The surface this nanobody covers on its target, a bacterial TrpR-like protein, is mostly helical and rich in charged side chains, with a hydrophobic patch among them and the C-terminal tail alongside.

Target sequence: MVKIGKKEKNGELYKAILQLKDEQECYDFFQDLCTVSELRSMEQRFEVASLLDDGMIYNDILERTGASSATISRVNRSLSYGTGAYEKLFRRIKRKQDDEPV

Starting nanobody: EVQLLESGGGEVQPGGSLRLSCAASGFPFRLYSMSWYRQAPGKQREWVSVIKAGGKTKYAESVKGRFTISRDNAKNTLYLQMSSLRAEDTAVYYCVRLTGLFSRISDNSFAYWGQGTLVTVKP

Computed backbone of the complex, before any changes:
Amino acid sequence: MVKIGKKEKNGELYKAILQLKDEQECYDFFQDLCTVSELRSMEQRFEVASLLDDGMIYNDILERTGASSATISRVNRSLSYGTGAYEKLFRRIKRKQDDEPV
Amino acid sequence: EVQLLESGGGEVQPGGSLRLSCAASGFPFRLYSMSWYRQAPGKQREWVSVIKAGGKTKYAESVKGRFTISRDNAKNTLYLQMSSLRAEDTAVYYCVRLTGLFSRISDNSFAYWGQGTLVTVKP
Repeated sequence: MVKIGKKEKNGELYKAILQLKDEQECYDFFQDLCTVSELRSMEQRFEVASLLDDGMIYNDILERTGASSATISRVNRSLSYGTGAYEKLFRRIKRKQDDEPV
Repeated sequence: EVQLLESGGGEVQPGGSLRLSCAASGFPFRLYSMSWYRQAPGKQREWVSVIKAGGKTKYAESVKGRFTISRDNAKNTLYLQMSSLRAEDTAVYYCVRLTGLFSRISDNSFAYWGQGTLVTVKP
């Protein structure tokens, strides 16, 4: 009686992340969860994604962030052909800033 | 290293105009979003306006229609054209280099600040 199928995502992590209340709590949590290298890599990928969303070209993103072209290309694929999470999040953030940026 | 040098402040009558400048050096200016903040005596710092690296602009509601932010990437210079000035616009104005998606700077931000230039609107 072995259940054969795809593994589901680990919902425990994502449910825990939804309990974080402010920026400092998020930073503390990810500092404990990640190595320094992992944290820096995630922060770099997020910056690359935001610059791509603003329409910045690869060479300028490399000059600004130091990210490799391989990293920029992978992030671009996620932005264009991923789950849509980046687009949804960036649209939400930018809409709030347009409506009440203070 | 990174330097932001504001100029153009001074005294002006209500309804008057001033143009602030910020000379930037030590970084690839064209690739960064830039912002103006201000601080009146005894008050917290207040966001005024932002110009994104791509040129999109946003303004605080209190200055919309009166202030215009602009940039000259060839001269590495940020500008704030202020018109229809009011007494409540009296403040030290700061040029700020932004590093992130958000237009508002948190305490954990790595933003760089200029020394500021004083704008006084006489009562």

All structures here are computed, and each binding change is a model's estimate of the variant's interface, not a measurement. Numbering is sequential along each chain and follows no antibody scheme. Each design is compared with its parent, the best sequence so far.

The first design combines F102S, R104T and N108Y in CDR3 and is expected to reduce affinity. In the parent, Phe102 rests on the target's Ile93, Arg104 lies against the target's Val102, and Asn108 grazes the target's Glu23 and Gln24. Shortening the two packing side chains may be the cost, but the variant cannot be placed reliably, so its contacts are unknown.

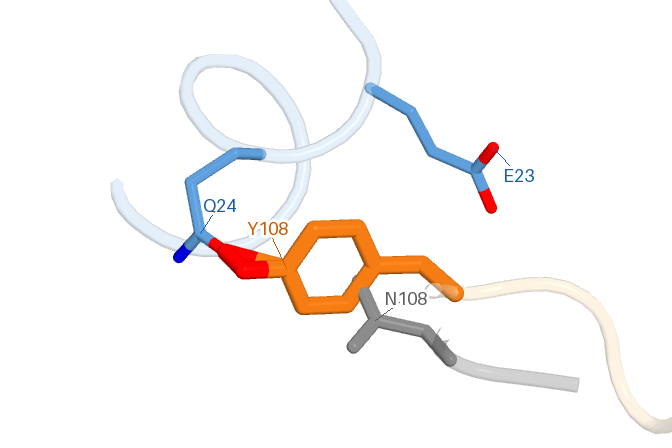
N108Y near target Glu23 and Gln24, with the old side chain in gray, the new one in orange and target residues in blue. Here and below, any dashes link polar atoms that lie close in one sampled model; the text follows the consensus of the predictions, so the two can differ.

With L31I, T99K and L101Y, predicted affinity decreases sharply. The parent's Leu31 lies across target Asp60, Glu63 and Arg64, and both it and Thr99 make backbone hydrogen bonds with that arginine. Its Leu101 sits among target Phe46, Ser50, Phe90 and Ile93. Tyrosine may be too bulky for that largely hydrophobic patch, though no trustworthy pose emerges and any of these replacements could be responsible.

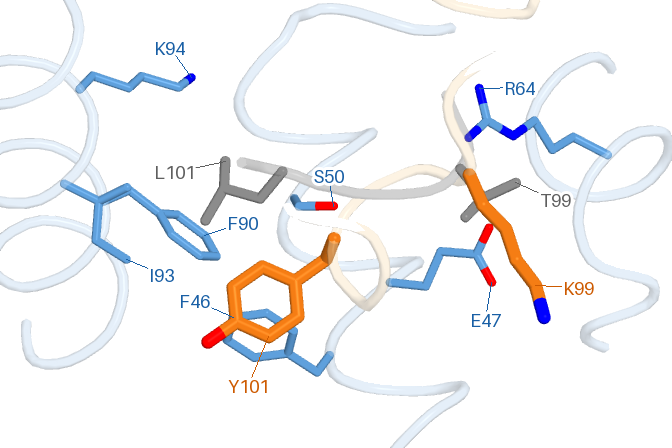
L101Y and T99K overlaid on the parent's pose, with target Phe46, Arg64, Phe90 and Ile93.

Combining L101I, F102S and S106R is predicted to diminish binding. The first two replacements alter both CDR3 side chains that meet target Ile93, while binder Ser106 only brushes target Glu23. The new arrangement is uncertain, but moving leucine's branch point and removing the neighboring ring could loosen the fit.

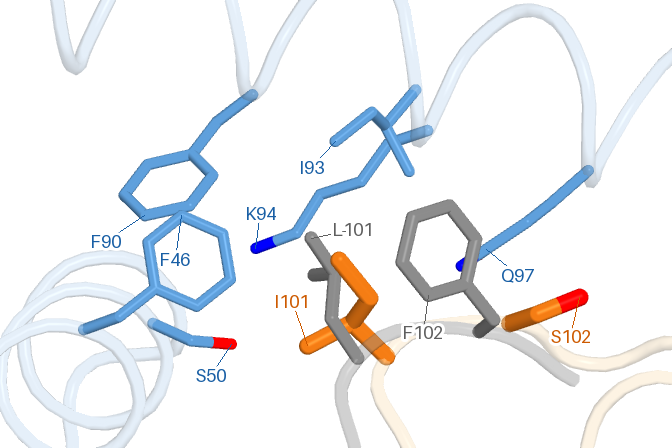
L101I and F102S beside target Phe46, Phe90 and Ile93.

F102R alone is expected to reduce affinity greatly. A charged side chain replaces the ring that covers target Ile93, and the binder no longer has a dependable modelled position. In this parent, the ring's contact seems to matter.

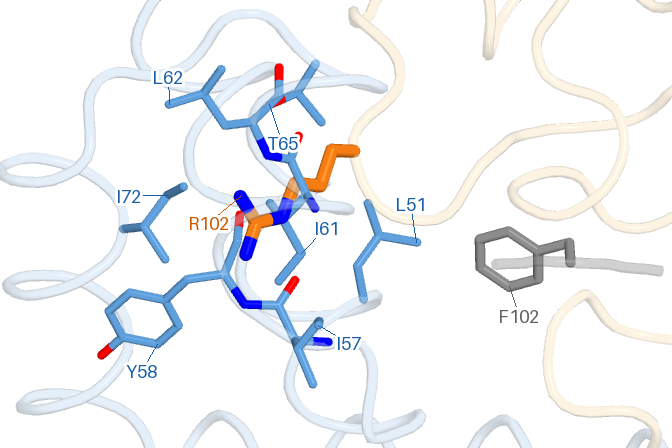
F102R overlaid on the parent's pose, with target residues including Ile57, Tyr58 and Ile61.

Predicted affinity decreases with Y32A in CDR1. The parent's Tyr32 leans against target Arg64, and an aromatic ring is a good partner for arginine's long chain and flat, charged tip. Alanine probably cannot supply that surface, although its pose is too uncertain to check. The starting nanobody remains the parent.

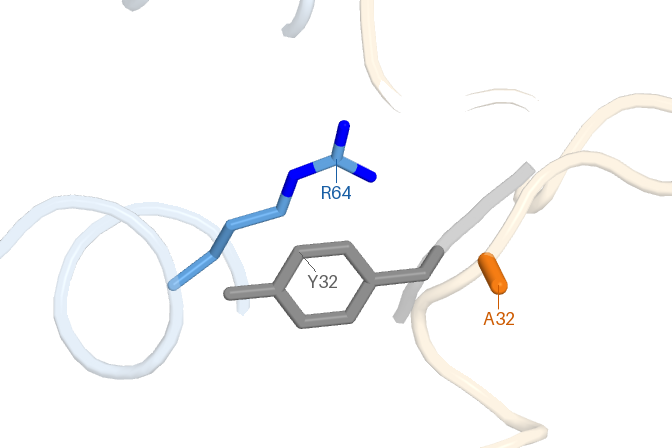
Y32A next to target Arg64.

Pairing P28K with K58R is predicted to boost binding. In CDR1, proline's simple contact with target Glu63 becomes a salt bridge from Lys28. In CDR2, Arg58 keeps lysine's salt bridge to target Asp98 and also touches target Lys94. The pose shifts: framework Trp47 moves from the target's Val102 to its Asp98, while framework Tyr37 and Arg45 pick up that valine. Better charge matching and the new seating may both help. Both replacements are carried forward.

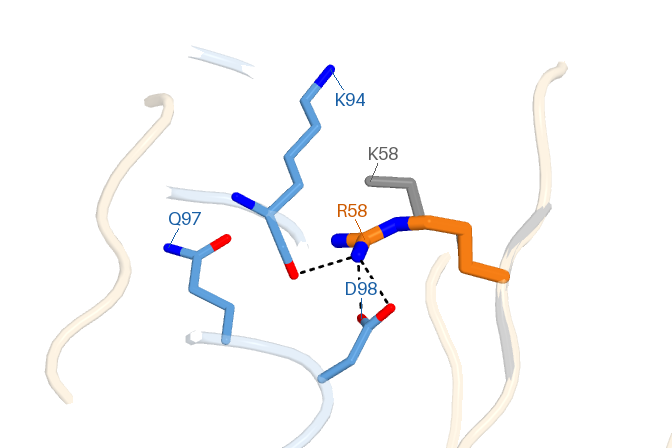
K58R with target Lys94, Gln97 and Asp98, the earlier binder superposed on the new pose.

R58H leaves predicted affinity essentially unchanged. Histidine gives up arginine's contacts with target Lys94 and Asp98, and the framework's Tyr37 and Arg45 contacts with target Val102 also go. These interactions appear dispensable here, a reminder that a visible salt bridge need not contribute much. The parent keeps Arg58.

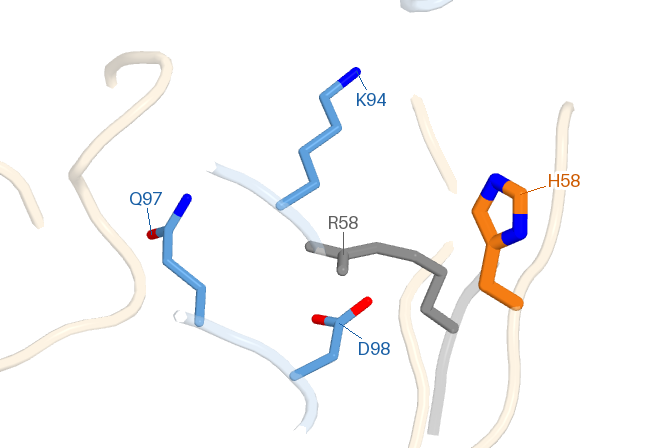
R58H alongside target Lys94, Gln97 and Asp98.

A design with K56Y, L101N and F110N is predicted to diminish binding severely. The parent's Lys56 hydrogen bonds to the backbone of target Asp53 and touches target Asp54. Its Leu101 nestles against target Phe46, Phe90, Ile93 and Lys94, while its Phe110 has no lasting partner. Putting polar asparagine on the hydrophobic patch is a plausible cause, but the replacement is not isolated and the variant's pose is unresolved.

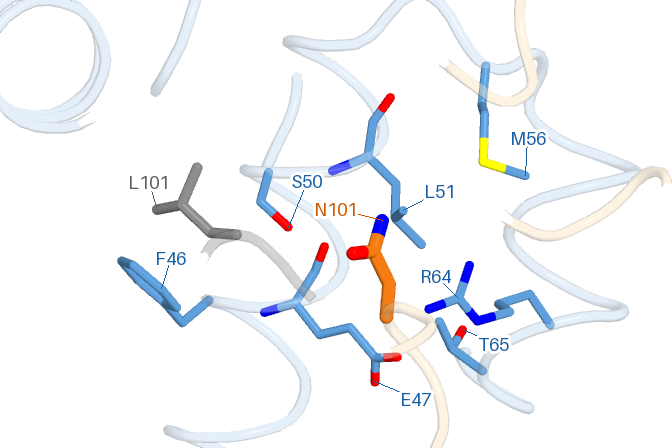
L101N overlaid on the parent's pose, with target residues including Phe46, Ser50 and Met56.

L31N by itself brings a large decrease in predicted affinity. Binder Leu31 contacts target Asp60, Glu63 and Arg64, which might seem to invite a polar residue. However, charged side chains also have nonpolar stems, and leucine probably covers these better than asparagine does. That inference rests on the parent, since the variant yields no reliable complex.

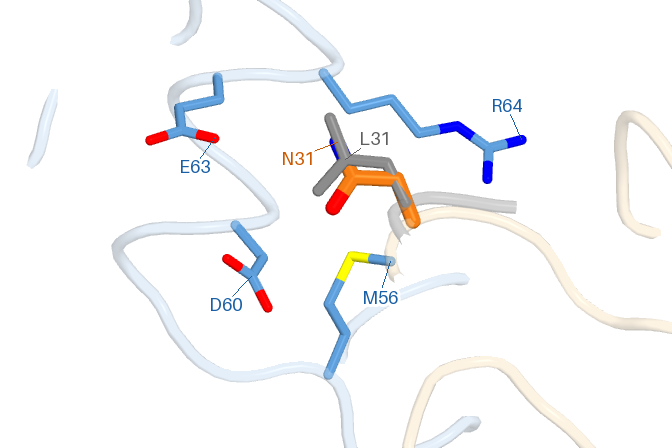
L31N among target Met56, Asp60, Glu63 and Arg64.

R30P with K56R is expected to reduce affinity substantially. The parent's Arg30 forms salt bridges with target Asp60 and Glu63, whereas proline has no charge and restricts the backbone. That looks more disruptive than exchanging one positive residue for another beside target Asp53 and Asp54, but the effects cannot be separated and the new contacts are undetermined.

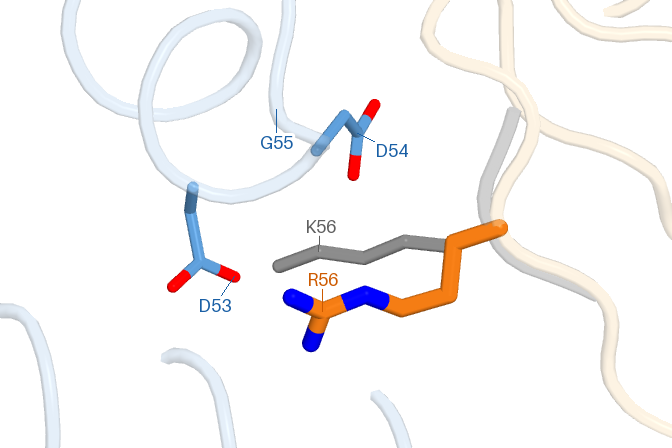
K56R overlaid on the parent's pose, beside target Asp53, Asp54 and Gly55.

For A53M, K56N and F102Y together, predicted affinity decreases. The binder's Met53 reaches target Asp54 as well as Met56, and its Tyr102 still meets target Ile93. Its Asn56, however, loses lysine's hold on target Asp53 and Asp54. The pose shifts, and binder Arg45, Trp47 and Lys52 lose contacts too. The added packing apparently does not repay these losses.

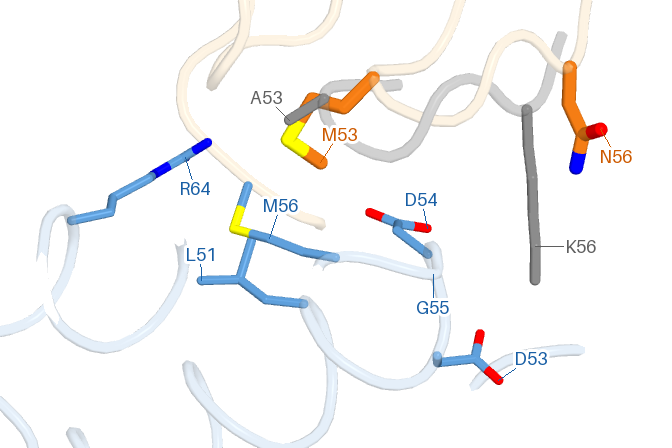
A53M and K56N near target Asp53, Asp54 and Met56.

R58G, I105L and F110L have no appreciable net effect on predicted binding. Glycine drops the contacts with target Lys94 and Asp98, again suggesting that this parent depends little on Arg58. Binder residue 105 trades its contact with target Val102 for a glancing one with target Glu100, and binder residue 110 stays unengaged. The parent is retained.

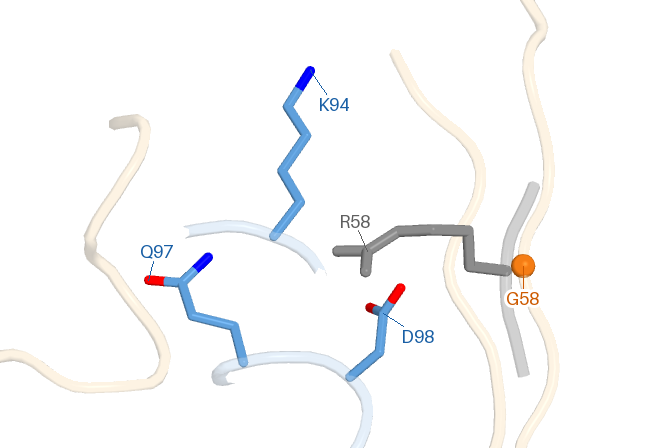
R58G with target Lys94, Gln97 and Asp98.

K52R, S109D and F110Y are together expected to enhance affinity. Binder Arg52 preserves the salt bridge with target Asp54 and now lies against target Lys94, despite their like charges. Binder Gly54 gains a backbone-to-backbone hydrogen bond with the same aspartate, while binder Arg58 leaves the lysine. In CDR3, Asp109 finds no stable partner and Tyr110 just skims target Glu23. The contacts suggest a snugger CDR2, without proving which replacement helps. This design becomes the parent.

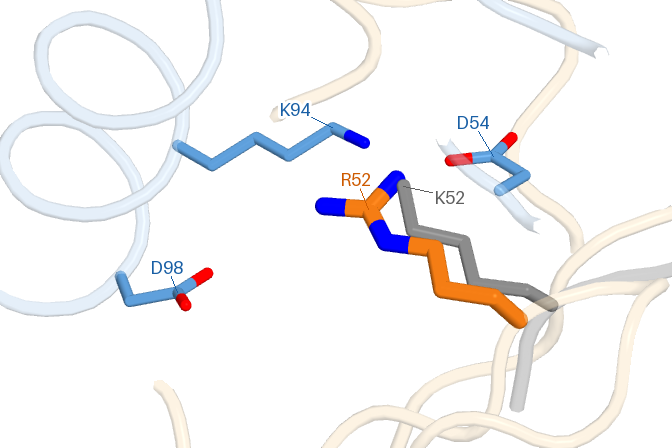
K52R with target Asp54, Lys94 and Asp98.

With T99N, F102R and I105A, predicted affinity increases. Binder Asn99 retains the backbone hydrogen bond with target Arg64. Binder Arg102 leaves target Ile93 for target Gln97, where it packs and makes a backbone hydrogen bond, and forms a salt bridge with target Glu100. Binder Ala105 gives up isoleucine's contact with target Val102. Elsewhere, the binder's Arg52 and Arg58 gain salt bridges to target Asp98 and Asp99, respectively, and its Leu101 loses target Phe90.

All three replacements are kept, even though F102R alone is strongly unfavorable in the starting nanobody. Perhaps its companions here, or the earlier replacements, let the arginine reach the acidic tail.

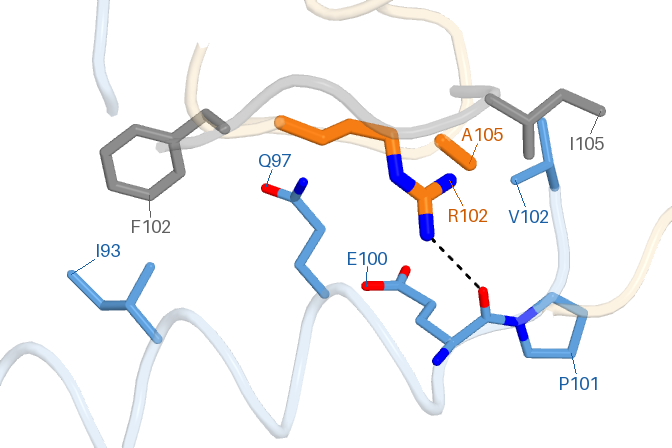
F102R and I105A near target Ile93, Gln97, Glu100 and Val102.

D107P is predicted to boost binding and is carried forward. Neither residue at this CDR3 position touches the target consistently, so the contacts do not explain the gain. Proline might stiffen the loop, or losing a negative charge might suit the acidic surface.

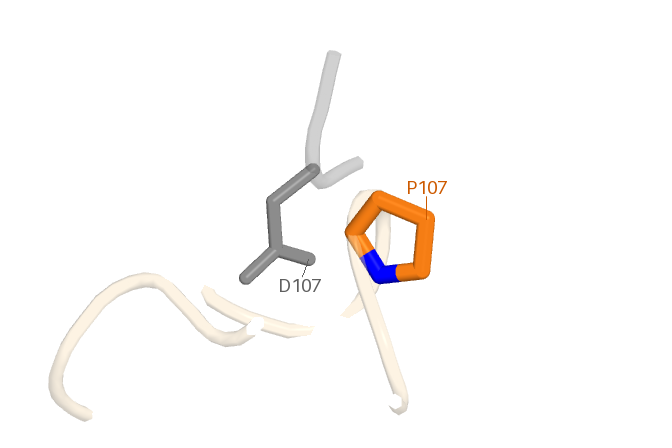
D107P, with no target residue close enough to draw.

L31M, R52D and L101M lead to a steep decrease in predicted affinity. Binder Met31 keeps leucine's contacts, and binder Met101 holds target Phe46 and Ile93 while regaining Phe90. Binder Asp52, in contrast, forfeits the salt bridges to target Asp54 and Asp98 and puts a negative charge beside the former. This charge reversal is the likeliest explanation, though the methionines are not tested separately and binder Arg30 also loses its bridge to target Glu63.

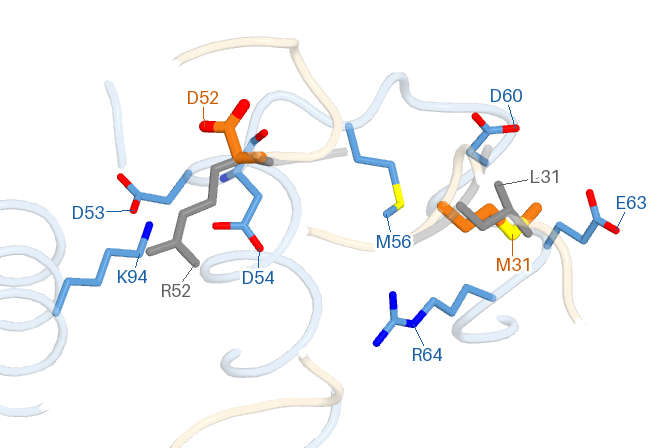
L31M and R52D with target Asp54, Asp60, Glu63, Arg64 and Lys94.

The combination of L31N, Y32D and L98Y is expected to reduce affinity markedly. There are new polar contacts, including a salt bridge from binder Asp32 to target Arg64 and a hydrogen bond from binder Tyr98 to target Asp98. But the ring against that arginine is gone, and target Glu63 loses contacts with binder residues 28, 30 and 31. In line with L31N and Y32A alone, the original CDR1 packing seems worth more than the added polar bonds.

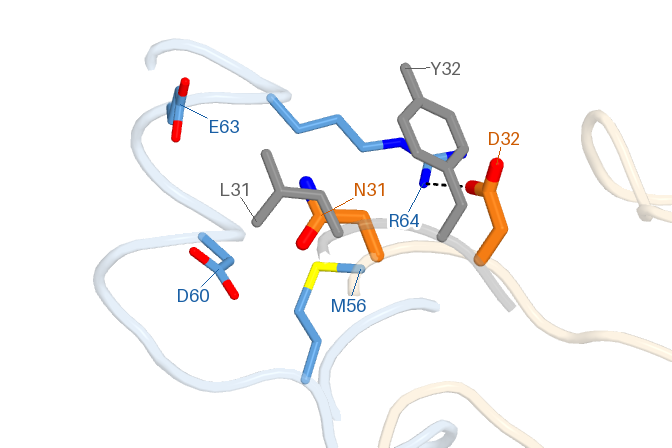
L31N and Y32D beside target Met56, Asp60, Glu63 and Arg64.

R104Y is predicted to diminish binding. The tyrosine keeps the backbone hydrogen bond with target Glu23 and settles against that residue, but cannot reproduce arginine's salt bridge to target Asp22. Positive charge appears more useful here than extra contact area.

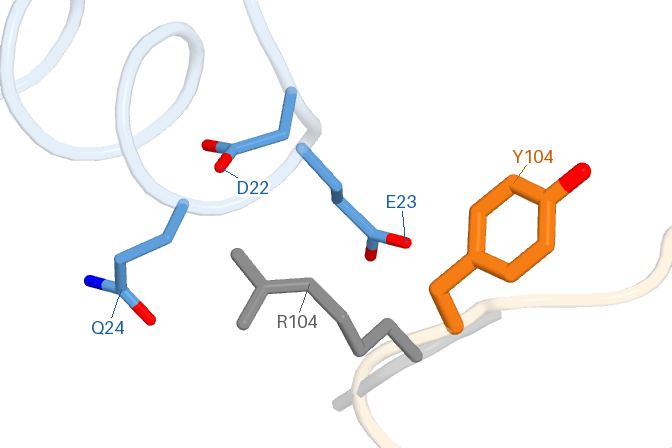
R104Y next to target Asp22, Glu23 and Gln24.

Predicted affinity decreases greatly with S33I and N99Q. The parent's Ser33 lightly touches target Asp54, and its Asn99 makes a backbone hydrogen bond with target Arg64. Both replacements add bulk and might crowd the loops, but there is no credible pose to confirm this.

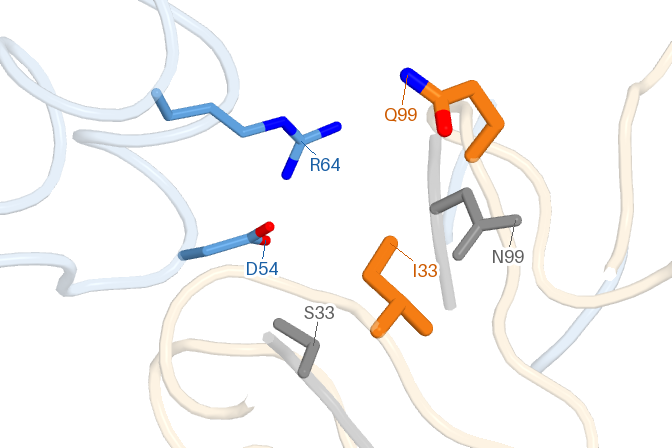
N99Q and S33I with target Asp54 and Arg64.

The best design overall is the one produced by D107P. It carries P28K, K52R, K58R, T99N, F102R, I105A, D107P, S109D and F110Y, has a confidently modelled interface, and is expected to enhance affinity greatly over the start.

Final sequence: EVQLLESGGGEVQPGGSLRLSCAASGFKFRLYSMSWYRQAPGKQREWVSVIRAGGKTRYAESVKGRFTISRDNAKNTLYLQMSSLRAEDTAVYYCVRLNGLRSRASPNDYAYWGQGTLVTVKP

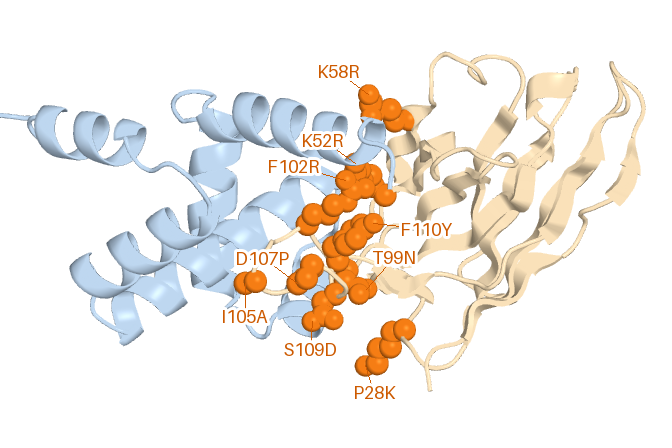
The whole final complex, with the target in pale blue, the binder in pale orange and side chains that differ from the start as orange spheres.

Against this target, the predictions favor positive side chains facing the acidic patches. In CDR1, Lys28 and Arg30 cover the target's Asp60 and Glu63 pair. In CDR2, Arg52 and Lys56 meet target Asp54, with the arginine also reaching target Asp98. In CDR3, Arg104 pairs with target Asp22 and Arg102 with target Glu100, although Arg102 is favored only alongside other replacements. Binder position 58 is tolerant in the parent where histidine and glycine are tried.

The predictions also favor keeping the binder's packing residues: an aliphatic Leu31 against target Asp60 and Glu63, an aromatic Tyr32 against target Arg64, and a hydrophobic Leu101 on target Phe46 and Ile93. The clearest things to avoid in the binder are asparagine at 31, removing the ring at 32 and exchanging the charge at 104 for tyrosine. With less certainty, because the replacements come in groups, the predictions also disfavor proline at 30, an acid at 52, polar residues at 101 and extra bulk at 33 and 99 beyond serine and asparagine.